# Mutating a nanobody against a DUF5666 domain-containing protein

The target, a DUF5666 domain-containing protein from Candidatus Thorarchaeota: MSKKIVAGEIVASQTAKLPSSDKEYGFITVQTPEKNNVKLKVDMATNYETIERGQRVVVEYDQLGGTDILSAKKITKE

The starting nanobody, numbered sequentially rather than by an antibody scheme: QVQLVESGGGLAQAGGSLRLSCAASGRTSRISVVAWFRQPPGKEREFVAAGFRSVPATYYADSVKGRFTISRDNAKNTVYLQMNSLKPEDTAVYYCAANGFVLTEDSNEYDYWGQGTQVTVSS

The two are predicted to dock like this:
Amino acid sequence: MSKKIVAGEIVASQTAKLPSSDKEYGFITVQTPEKNNVKLKVDMATNYETIERGQRVVVEYDQLGGTDILSAKKITKE
Amino acid sequence: QVQLVESGGGLAQAGGSLRLSCAASGRTSRISVVAWFRQPPGKEREFVAAGFRSVPATYYADSVKGRFTISRDNAKNTVYLQMNSLKPEDTAVYYCAANGFVLTEDSNEYDYWGQGTQVTVSS
């Protein structure tokens, strides 16, 4: 299985918590230093250190089968 | 349009070292990932190493980890592969490849490719 990795700064974060969960879900946008923007889904399966706007991160992700959605698996502070 | 040119290949003895270079030219401003792949004789092309232009994280295939080091000189738009402790099974054509943002072992994700440089390691 091939890992897919992107690195950059979180420039947008549209996430929310469920009342009964400490986990957030929604979407973040990561901008590379070269100004490529990558929108990534954050869900209950995502292992993240941060999803805060302004943080520099390395994100492992997959494409959800049959969709254009990129789903974050692991988000680590740079 | 991006051009990649590998250099530095050649003949080495087992246990020796070589340093490969990948010089990039053209419209490189949106390129954030450079990777090395290799194709051994009679085998499919396989991932070797990859890194980001502006982030220090690097990634290696298990077969080369600890022996090979990827590095970069952004002022020269050049990426290097330092190959130490060479083995006969390292014999292959080595290719550099590049794309905008995804770092992966899947060669199909890379948009730009060099012509390759031959590395031959004798016992």
């Amino acid at each position: 299985m091939s890992k897919k990795i992107v690195a950059g700064e979180i420039v947008a974060s549209q996430t929310a918590k469920l009342p009964s969960s400490d986990k957030e879900y929604g979407f973040i946008t990561v901008q590379t230093p070269e100004k490529n923007n990558v929108k990534l889904k954050v869900d209950m399966a995502t292992n993240y250190e941060t999803i805060e706007r302004g943080q520099r991160v390395v994100v492992e992700y997959d494409q959800l089968g049959g969709t254009d959605i990129l789903s974050a698996k692991k988000i680590t502070k740079e | 349009q991006v051009q990649l040119v590998e250099s530095g290949g050649g003949l080495a003895q087992a246990g020796g070292s070589l340093r490969l270079s990948c010089a990039a030219s053209g419209r490189t401003s949106r390129i954030s990932v450079v990777a090395w792949f290799r194709q051994p004789p009679g085998k499919e092309r396989e991932f070797v190493a990859a890194g980001f232009r502006s982030v220090p994280a690097t990634y290696y295939a298990d077969s080369v980890k600890g022996r090979f080091t990827i590095s970069r000189d952004n002022a020269k738009n050049t990426v290097y592969l330092q190959m130490n402790s060479l083995k006969p099974e390292d014999t292959a054509v080595y290719y550099c490849a590049a794309n905008g943002f995804v770092l992966t072992e899947d060669s199909n994700e890379y948009d730009y490719w060099g012509q390759g440089t031959q590395v031959t390691v004798s016992s």

All structures and binding effects described here were computed, not measured.

## Ser54Tyr

With Ser54Tyr in CDR2, the predicted complex seemed more loosely bound than the starting design, which remained the template. The serine had rested against target Pro33 and hydrogen-bonded to target Glu34. Tyrosine kept only the proline contact.

Binder Ser32 picked up a hydrogen bond to Glu34, but binder Arg53 lost touch with that glutamate, and binder Arg30 lost bonds to target Lys35 and Asn36. The bulky ring probably fitted this target loop poorly.

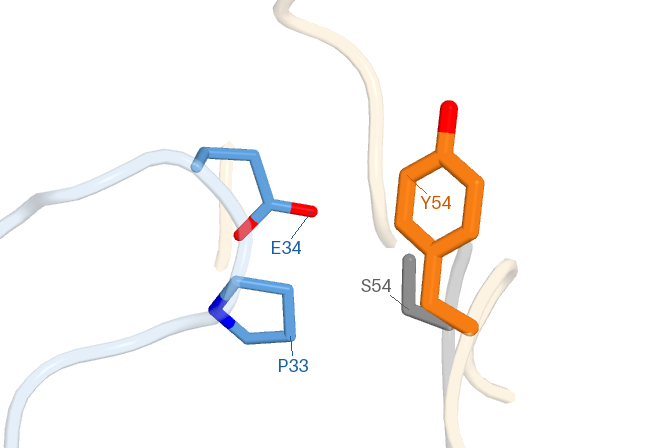
Ser54Tyr beside target Pro33 and Glu34, with the old side chain in gray, the new one in orange and target residues in blue. Each close-up shows one of several predicted models, with close polar atoms joined by dashes; some don't hold up in repeat predictions, and the text doesn't count them.

## Val55Arg

For the Val55Arg variant, the predicted strength of binding stayed about the same, and the template was unchanged. This CDR2 valine lay against target Ala7 and Glu78. Arginine kept those contacts, reached target Gly8, Pro33 and Arg56, and formed a salt bridge with Glu78.

However, Arg56 is also positive, and binder Arg30 lost its hydrogen bond to the target Lys35 backbone. These costs may have cancelled the benefit of the salt bridge.

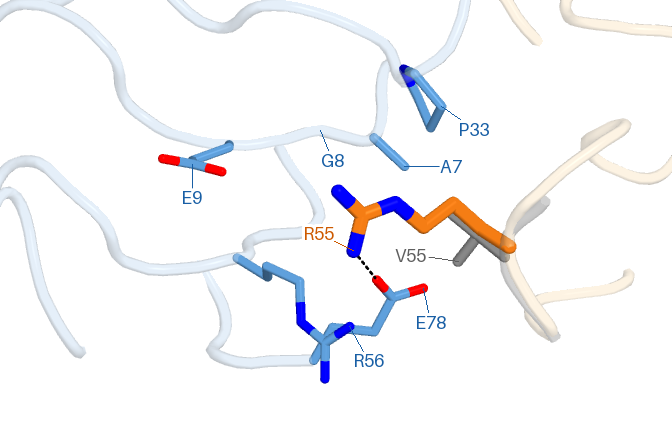
Val55Arg among target Ala7, Gly8, Pro33, Arg56 and Glu78.

## Phe101Trp

Phe101Trp yielded a binder predicted to grip the target less firmly than the template did. In CDR3, phenylalanine sat against target Val6, Asn36 and Val38, a partly hydrophobic patch suited to a nonpolar ring. Tryptophan touched the same residues, so the contacts alone did not explain the decline. Its larger ring may have fitted the space less well.

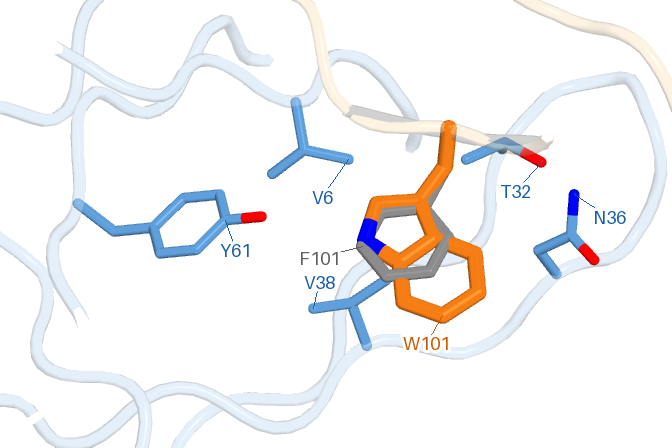
Phe101Trp with target Val6, Thr32, Asn36, Val38 and Tyr61.

## Ser32Glu

With Ser32Glu in CDR1, the modelled complex seemed less tightly bound. Serine had leaned against target Glu34. The new glutamate touched target Pro33 instead and placed its negative charge near that of Glu34, a pairing likely to repel. Binder Arg53 also lost its Glu34 contact, and binder Arg30 gave up bonds to target Lys35 and Asn36.

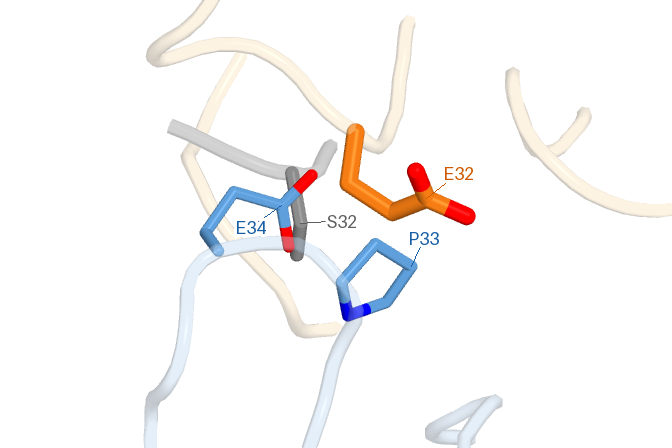
Ser32Glu next to target Pro33 and Glu34.

## Ala57Arg

For the Ala57Arg variant, the predicted strength of binding grew, and it became the new template. The CDR2 alanine had made no lasting contact with the target. Arginine was long enough to lie against target Val58 and hydrogen-bond to the backbone of target Lys77.

The gain probably drew on both parts of arginine: its carbon chain can cover a nonpolar surface, while its tip can donate hydrogen bonds to a backbone carbonyl.

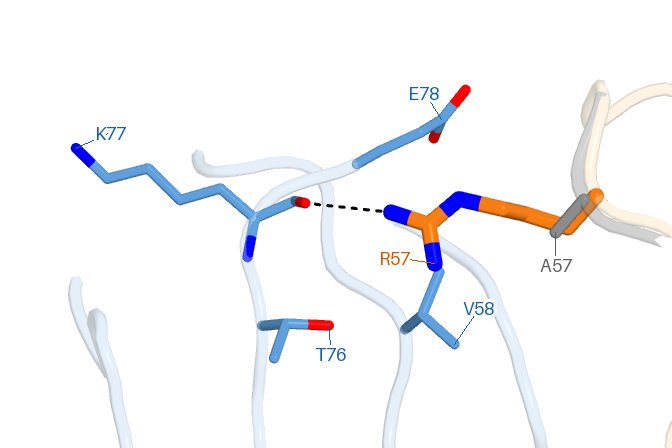
Ala57Arg with target Val58, Thr76, Lys77 and Glu78.

## Val102Tyr

Val102Tyr gave a binder expected to hold the target less firmly than the new template. Both side chains at this CDR3 position touched target Lys4, so the ring added no partner. Meanwhile, the binder's Phe101 lost target Val6, its Arg53 lost target Glu34, and its Arg30 lost the backbone bond to target Asn36. Accommodating the larger residue may have shifted the binder.

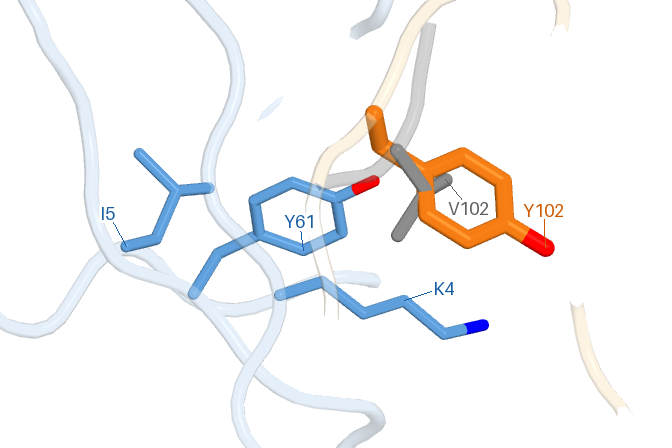
Val102Tyr near target Lys4, Ile5 and Tyr61.

## Phe101Leu

With Phe101Leu, the computed complex appeared more loosely bound. Leucine still reached target Val38, but no longer Val6 or Asn36. The binder's Arg30, Arg53 and Ser54 also lost contacts with target Asn36, Glu34 and Pro33, respectively.

Since a larger and a smaller hydrophobic residue had both fared worse, this site seemed to select for the size and flat shape of phenylalanine.

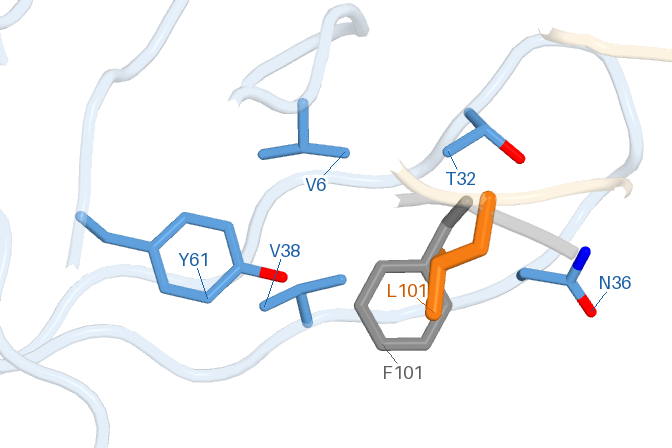
Phe101Leu with target Val6, Thr32, Asn36, Val38 and Tyr61.

## Leu103Lys

For the Leu103Lys variant, the predicted strength of binding shrank sharply. This CDR3 leucine paired with target Ile5, a strand residue, through a backbone-to-backbone hydrogen bond and side-chain contact. Lysine preserved both, and binder Arg30 gained a hydrogen bond to target Asn36.

However, binder Phe52 lost target Val6, and binder Arg57 lost its bond to target Lys77. A flexible, charged side chain was probably a poor substitute for leucine's close fit against a hydrophobic neighbor.

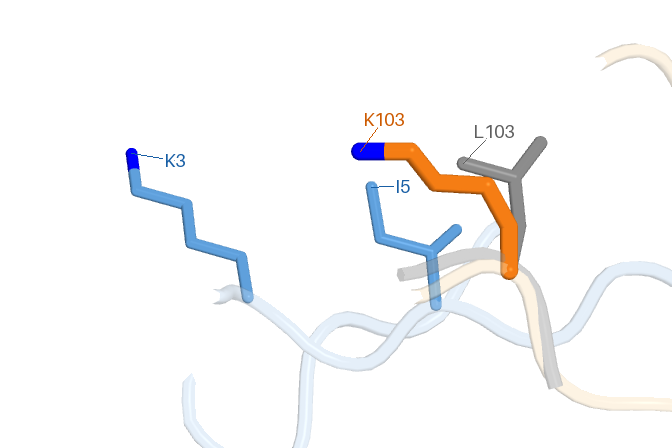
Leu103Lys beside target Lys3 and Ile5.

## Ile31Phe

Ile31Phe produced a binder with a weaker predicted grip than the template's. Isoleucine in this CDR1 position only grazed target Glu34, and phenylalanine did no more. Binder Arg53 lost its contact with that glutamate, so any effect of the ring was probably indirect.

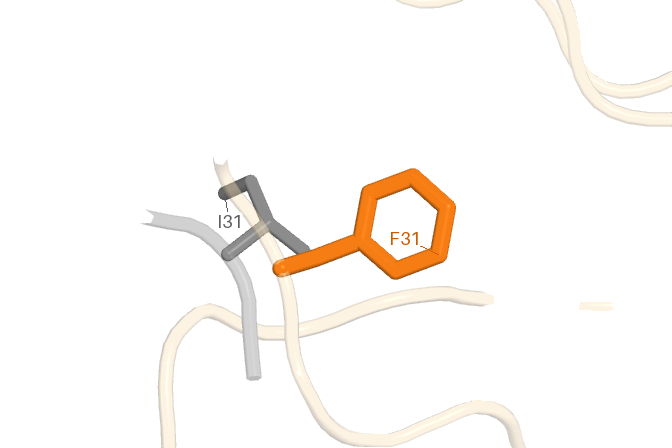
Ile31Phe, with no target residue close enough to be drawn.

## Leu103Ile

With Leu103Ile, the predicted complex seemed far more loosely bound. Isoleucine retained the backbone bond and side-chain contact with target Ile5. The binder's Arg57 and Phe101 gained contacts with target Thr76 and Thr32, while its Arg30, Arg53 and Ser54 lost contacts with target Asn36, Glu34 and Pro33.

Isoleucine is about as hydrophobic as leucine but branches closer to the backbone. Together with the lysine result, this suggested that leucine's particular shape mattered.

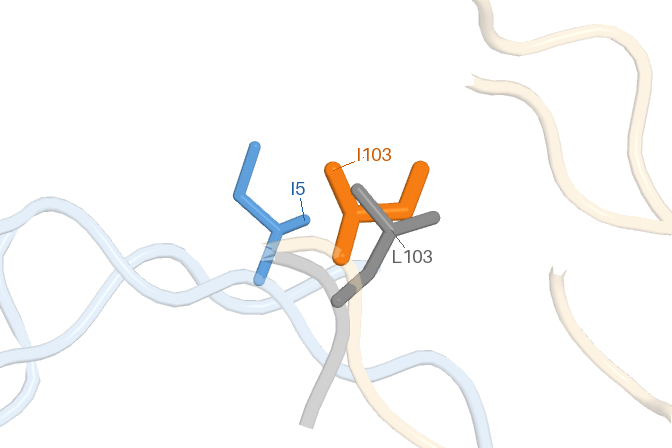
Leu103Ile against target Ile5.

## Ile31Tyr

For the Ile31Tyr variant, the computed strength of binding fell. Like isoleucine, tyrosine merely brushed target Glu34. The binder lost the Arg30 backbone bond to target Asn36, the Arg53 contact with Glu34, and the close fit of Glu109 against target Lys4. Neither aromatic residue had found a surface to cover from this position.

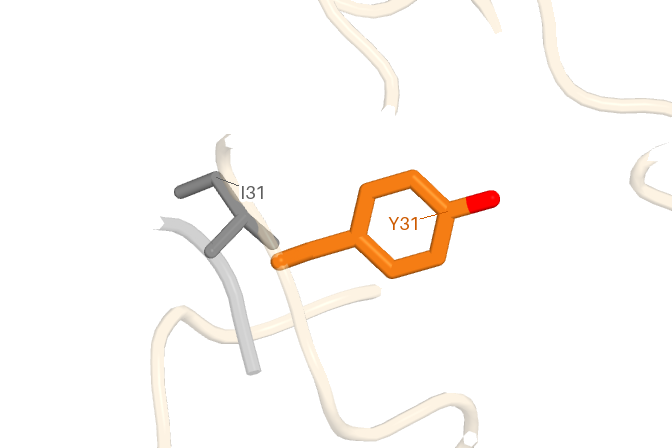
Ile31Tyr, with no target residue near enough to appear.

## Ser32Ala

Ser32Ala yielded a binder predicted to grip the target far less firmly than the template did. Alanine still touched target Glu34, and the only contact lost was between binder Phe101 and target Asn36. That hardly accounted for so large a drop. Since glutamate had also fared worse here, serine's small, neutral hydroxyl may have suited the acidic neighbor or helped to shape CDR1.

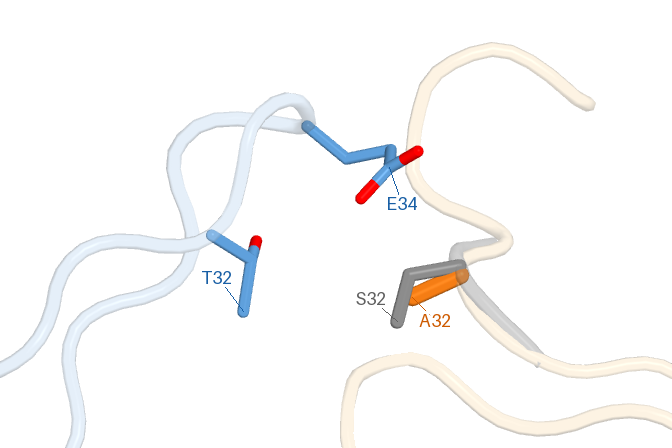
Ser32Ala near target Thr32 and Glu34.

## Arg53Trp

With Arg53Trp in CDR2, the modelled complex seemed much more loosely bound. Arginine had lain against target Glu34, whereas tryptophan made no stable contact with the target. Although the arginine had formed no salt bridge, its positive charge probably complemented the glutamate in a way that a rigid, neutral ring could not.

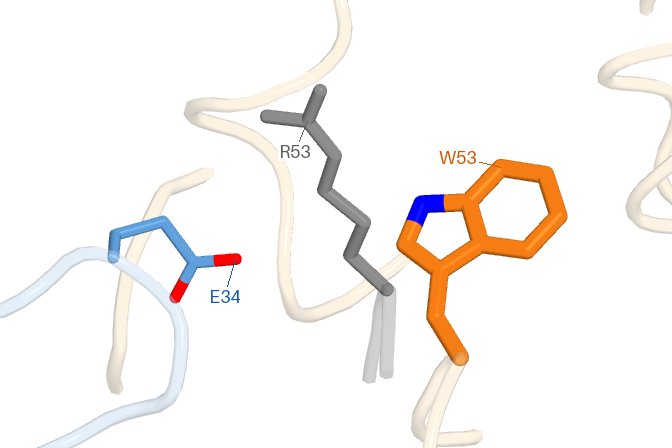
Arg53Trp near target Glu34.

## Glu105Arg

For the Glu105Arg variant, the predicted strength of binding held roughly steady, so the mutation was not kept. Both side chains at this CDR3 position only skimmed target Ser2 and Lys3. That a charge reversal mattered so little suggested that the glutamate supplied no important attraction to Lys3.

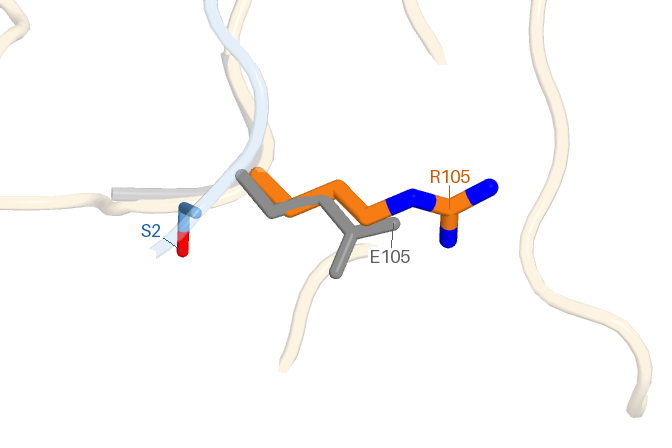
Glu105Arg near target Ser2.

## Glu105Val

Glu105Val gave a binder expected to hold the target less firmly than the template. Valine made the same marginal contact with target Ser2 and Lys3, leaving the decline unexplained by the interface. Since either charge had been tolerated, the position may have favored a long, polar side chain over a short, branched, hydrophobic one.

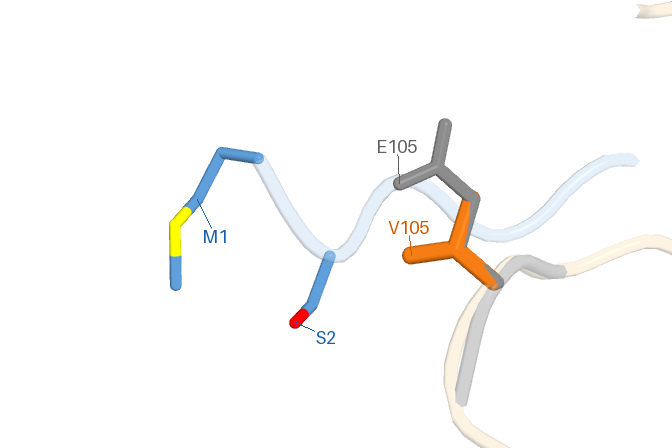
Glu105Val near target Met1 and Ser2.

## Tyr59Arg

With Tyr59Arg in CDR2, the predicted complex seemed about as tightly bound as the template, which was retained. Tyrosine had rested on target Ile5. Arginine instead lay along target Lys3 and hydrogen-bonded to its backbone, bringing positive charges close together.

The binder also lost the Arg57 bond to target Lys77, the Phe101 contact with target Asn36, and the Glu109 salt bridge with target Lys4. The new contacts apparently offset these costs but brought no net gain.

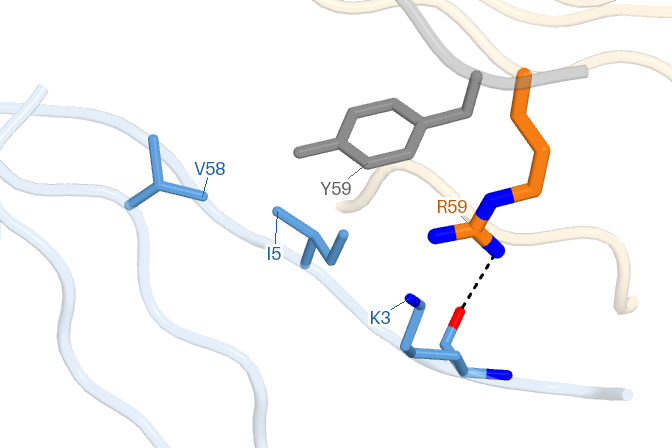
Tyr59Arg with target Lys3, Ile5 and Val58.

## Ile31Arg

For the Ile31Arg variant, the computed strength of binding persisted at about the template's level, and isoleucine was kept. Arginine did not maintain even isoleucine's faint contact with target Glu34. The binder's Arg57 and Phe101 gained target Thr76 and Thr32, while its Arg30, Arg53 and Ser54 lost contacts with target Asn36, Glu34 and Pro33.

Much the same shifts had accompanied Leu103Ile, with a very different outcome, so they were a poor guide by themselves. Position 31 may simply have tolerated a flexible chain better than a ring.

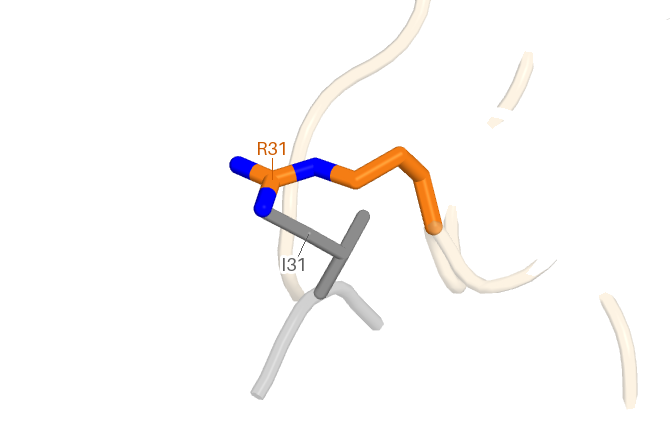
Ile31Arg, with no target residue within drawing range.

## Ser54Arg

Ser54Arg yielded a binder predicted to grip the target more firmly, and it became the template. Arginine kept the contact with target Pro33 and replaced serine's hydrogen bond to target Glu34 with a salt bridge. Binder Val55 also came to rest against Pro33.

Tyrosine at this position had lost the bond to Glu34, whereas arginine added charge attraction to it. Engaging that glutamate was therefore the likely difference.

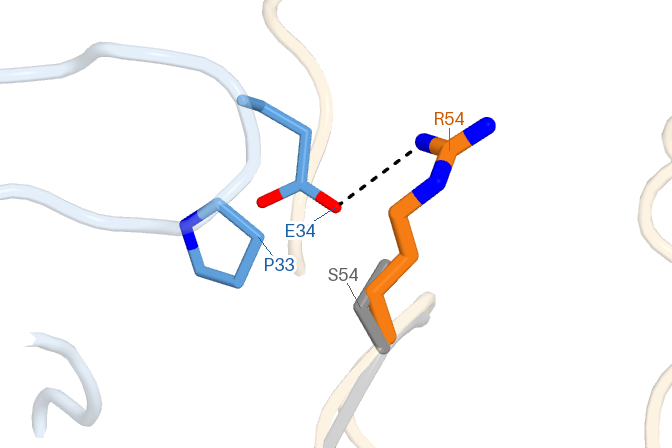
Ser54Arg beside target Pro33 and Glu34.

## The final design

The best design carried Ala57Arg+Ser54Arg. It was predicted to bind far more strongly than the starting nanobody, and its interface was modelled with confidence.

Final sequence: QVQLVESGGGLAQAGGSLRLSCAASGRTSRISVVAWFRQPPGKEREFVAAGFRRVPRTYYADSVKGRFTISRDNAKNTVYLQMNSLKPEDTAVYYCAANGFVLTEDSNEYDYWGQGTQVTVSS

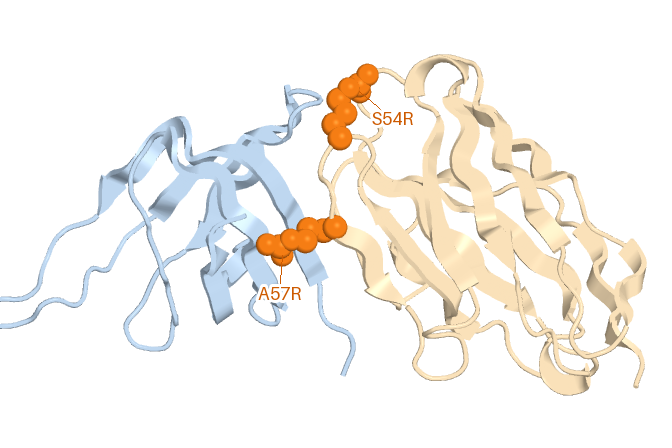
The whole final complex, with the target in pale blue, the binder in pale orange and the side chains of Ala57Arg+Ser54Arg as orange spheres.

## What this target wants from a binder

Along the target strand from Lys4 to Ala7, the predictions favored closely fitted hydrophobic side chains. Binder Leu103 paired with target Ile5, binder Phe101 covered target Val6, Asn36 and Val38, and binder Val102 met target Lys4 and Tyr61. Every replacement tried at these positions weakened predicted binding, especially at 103. The binder's Phe52, Thr104 and Glu109 also engaged this strand, and its Arg30 and Gly100 bonded to target Asn36, but none of these was mutated.

Around target Pro33 and Glu34, the predictions favored arginine at binder positions 53 and 54 and serine at 32. Arginine was also favored at binder position 57, where it reached target Val58 and the Lys77 backbone.

Positive charge was not a general remedy: arginine at binder positions 31, 55, 59 and 105 brought no predicted gain, and at 55 and 59 it approached a like charge. The predictions argued against aromatic rings at binder positions 31, 53, 54 and 102, against glutamate or alanine at 32, and against valine at 105.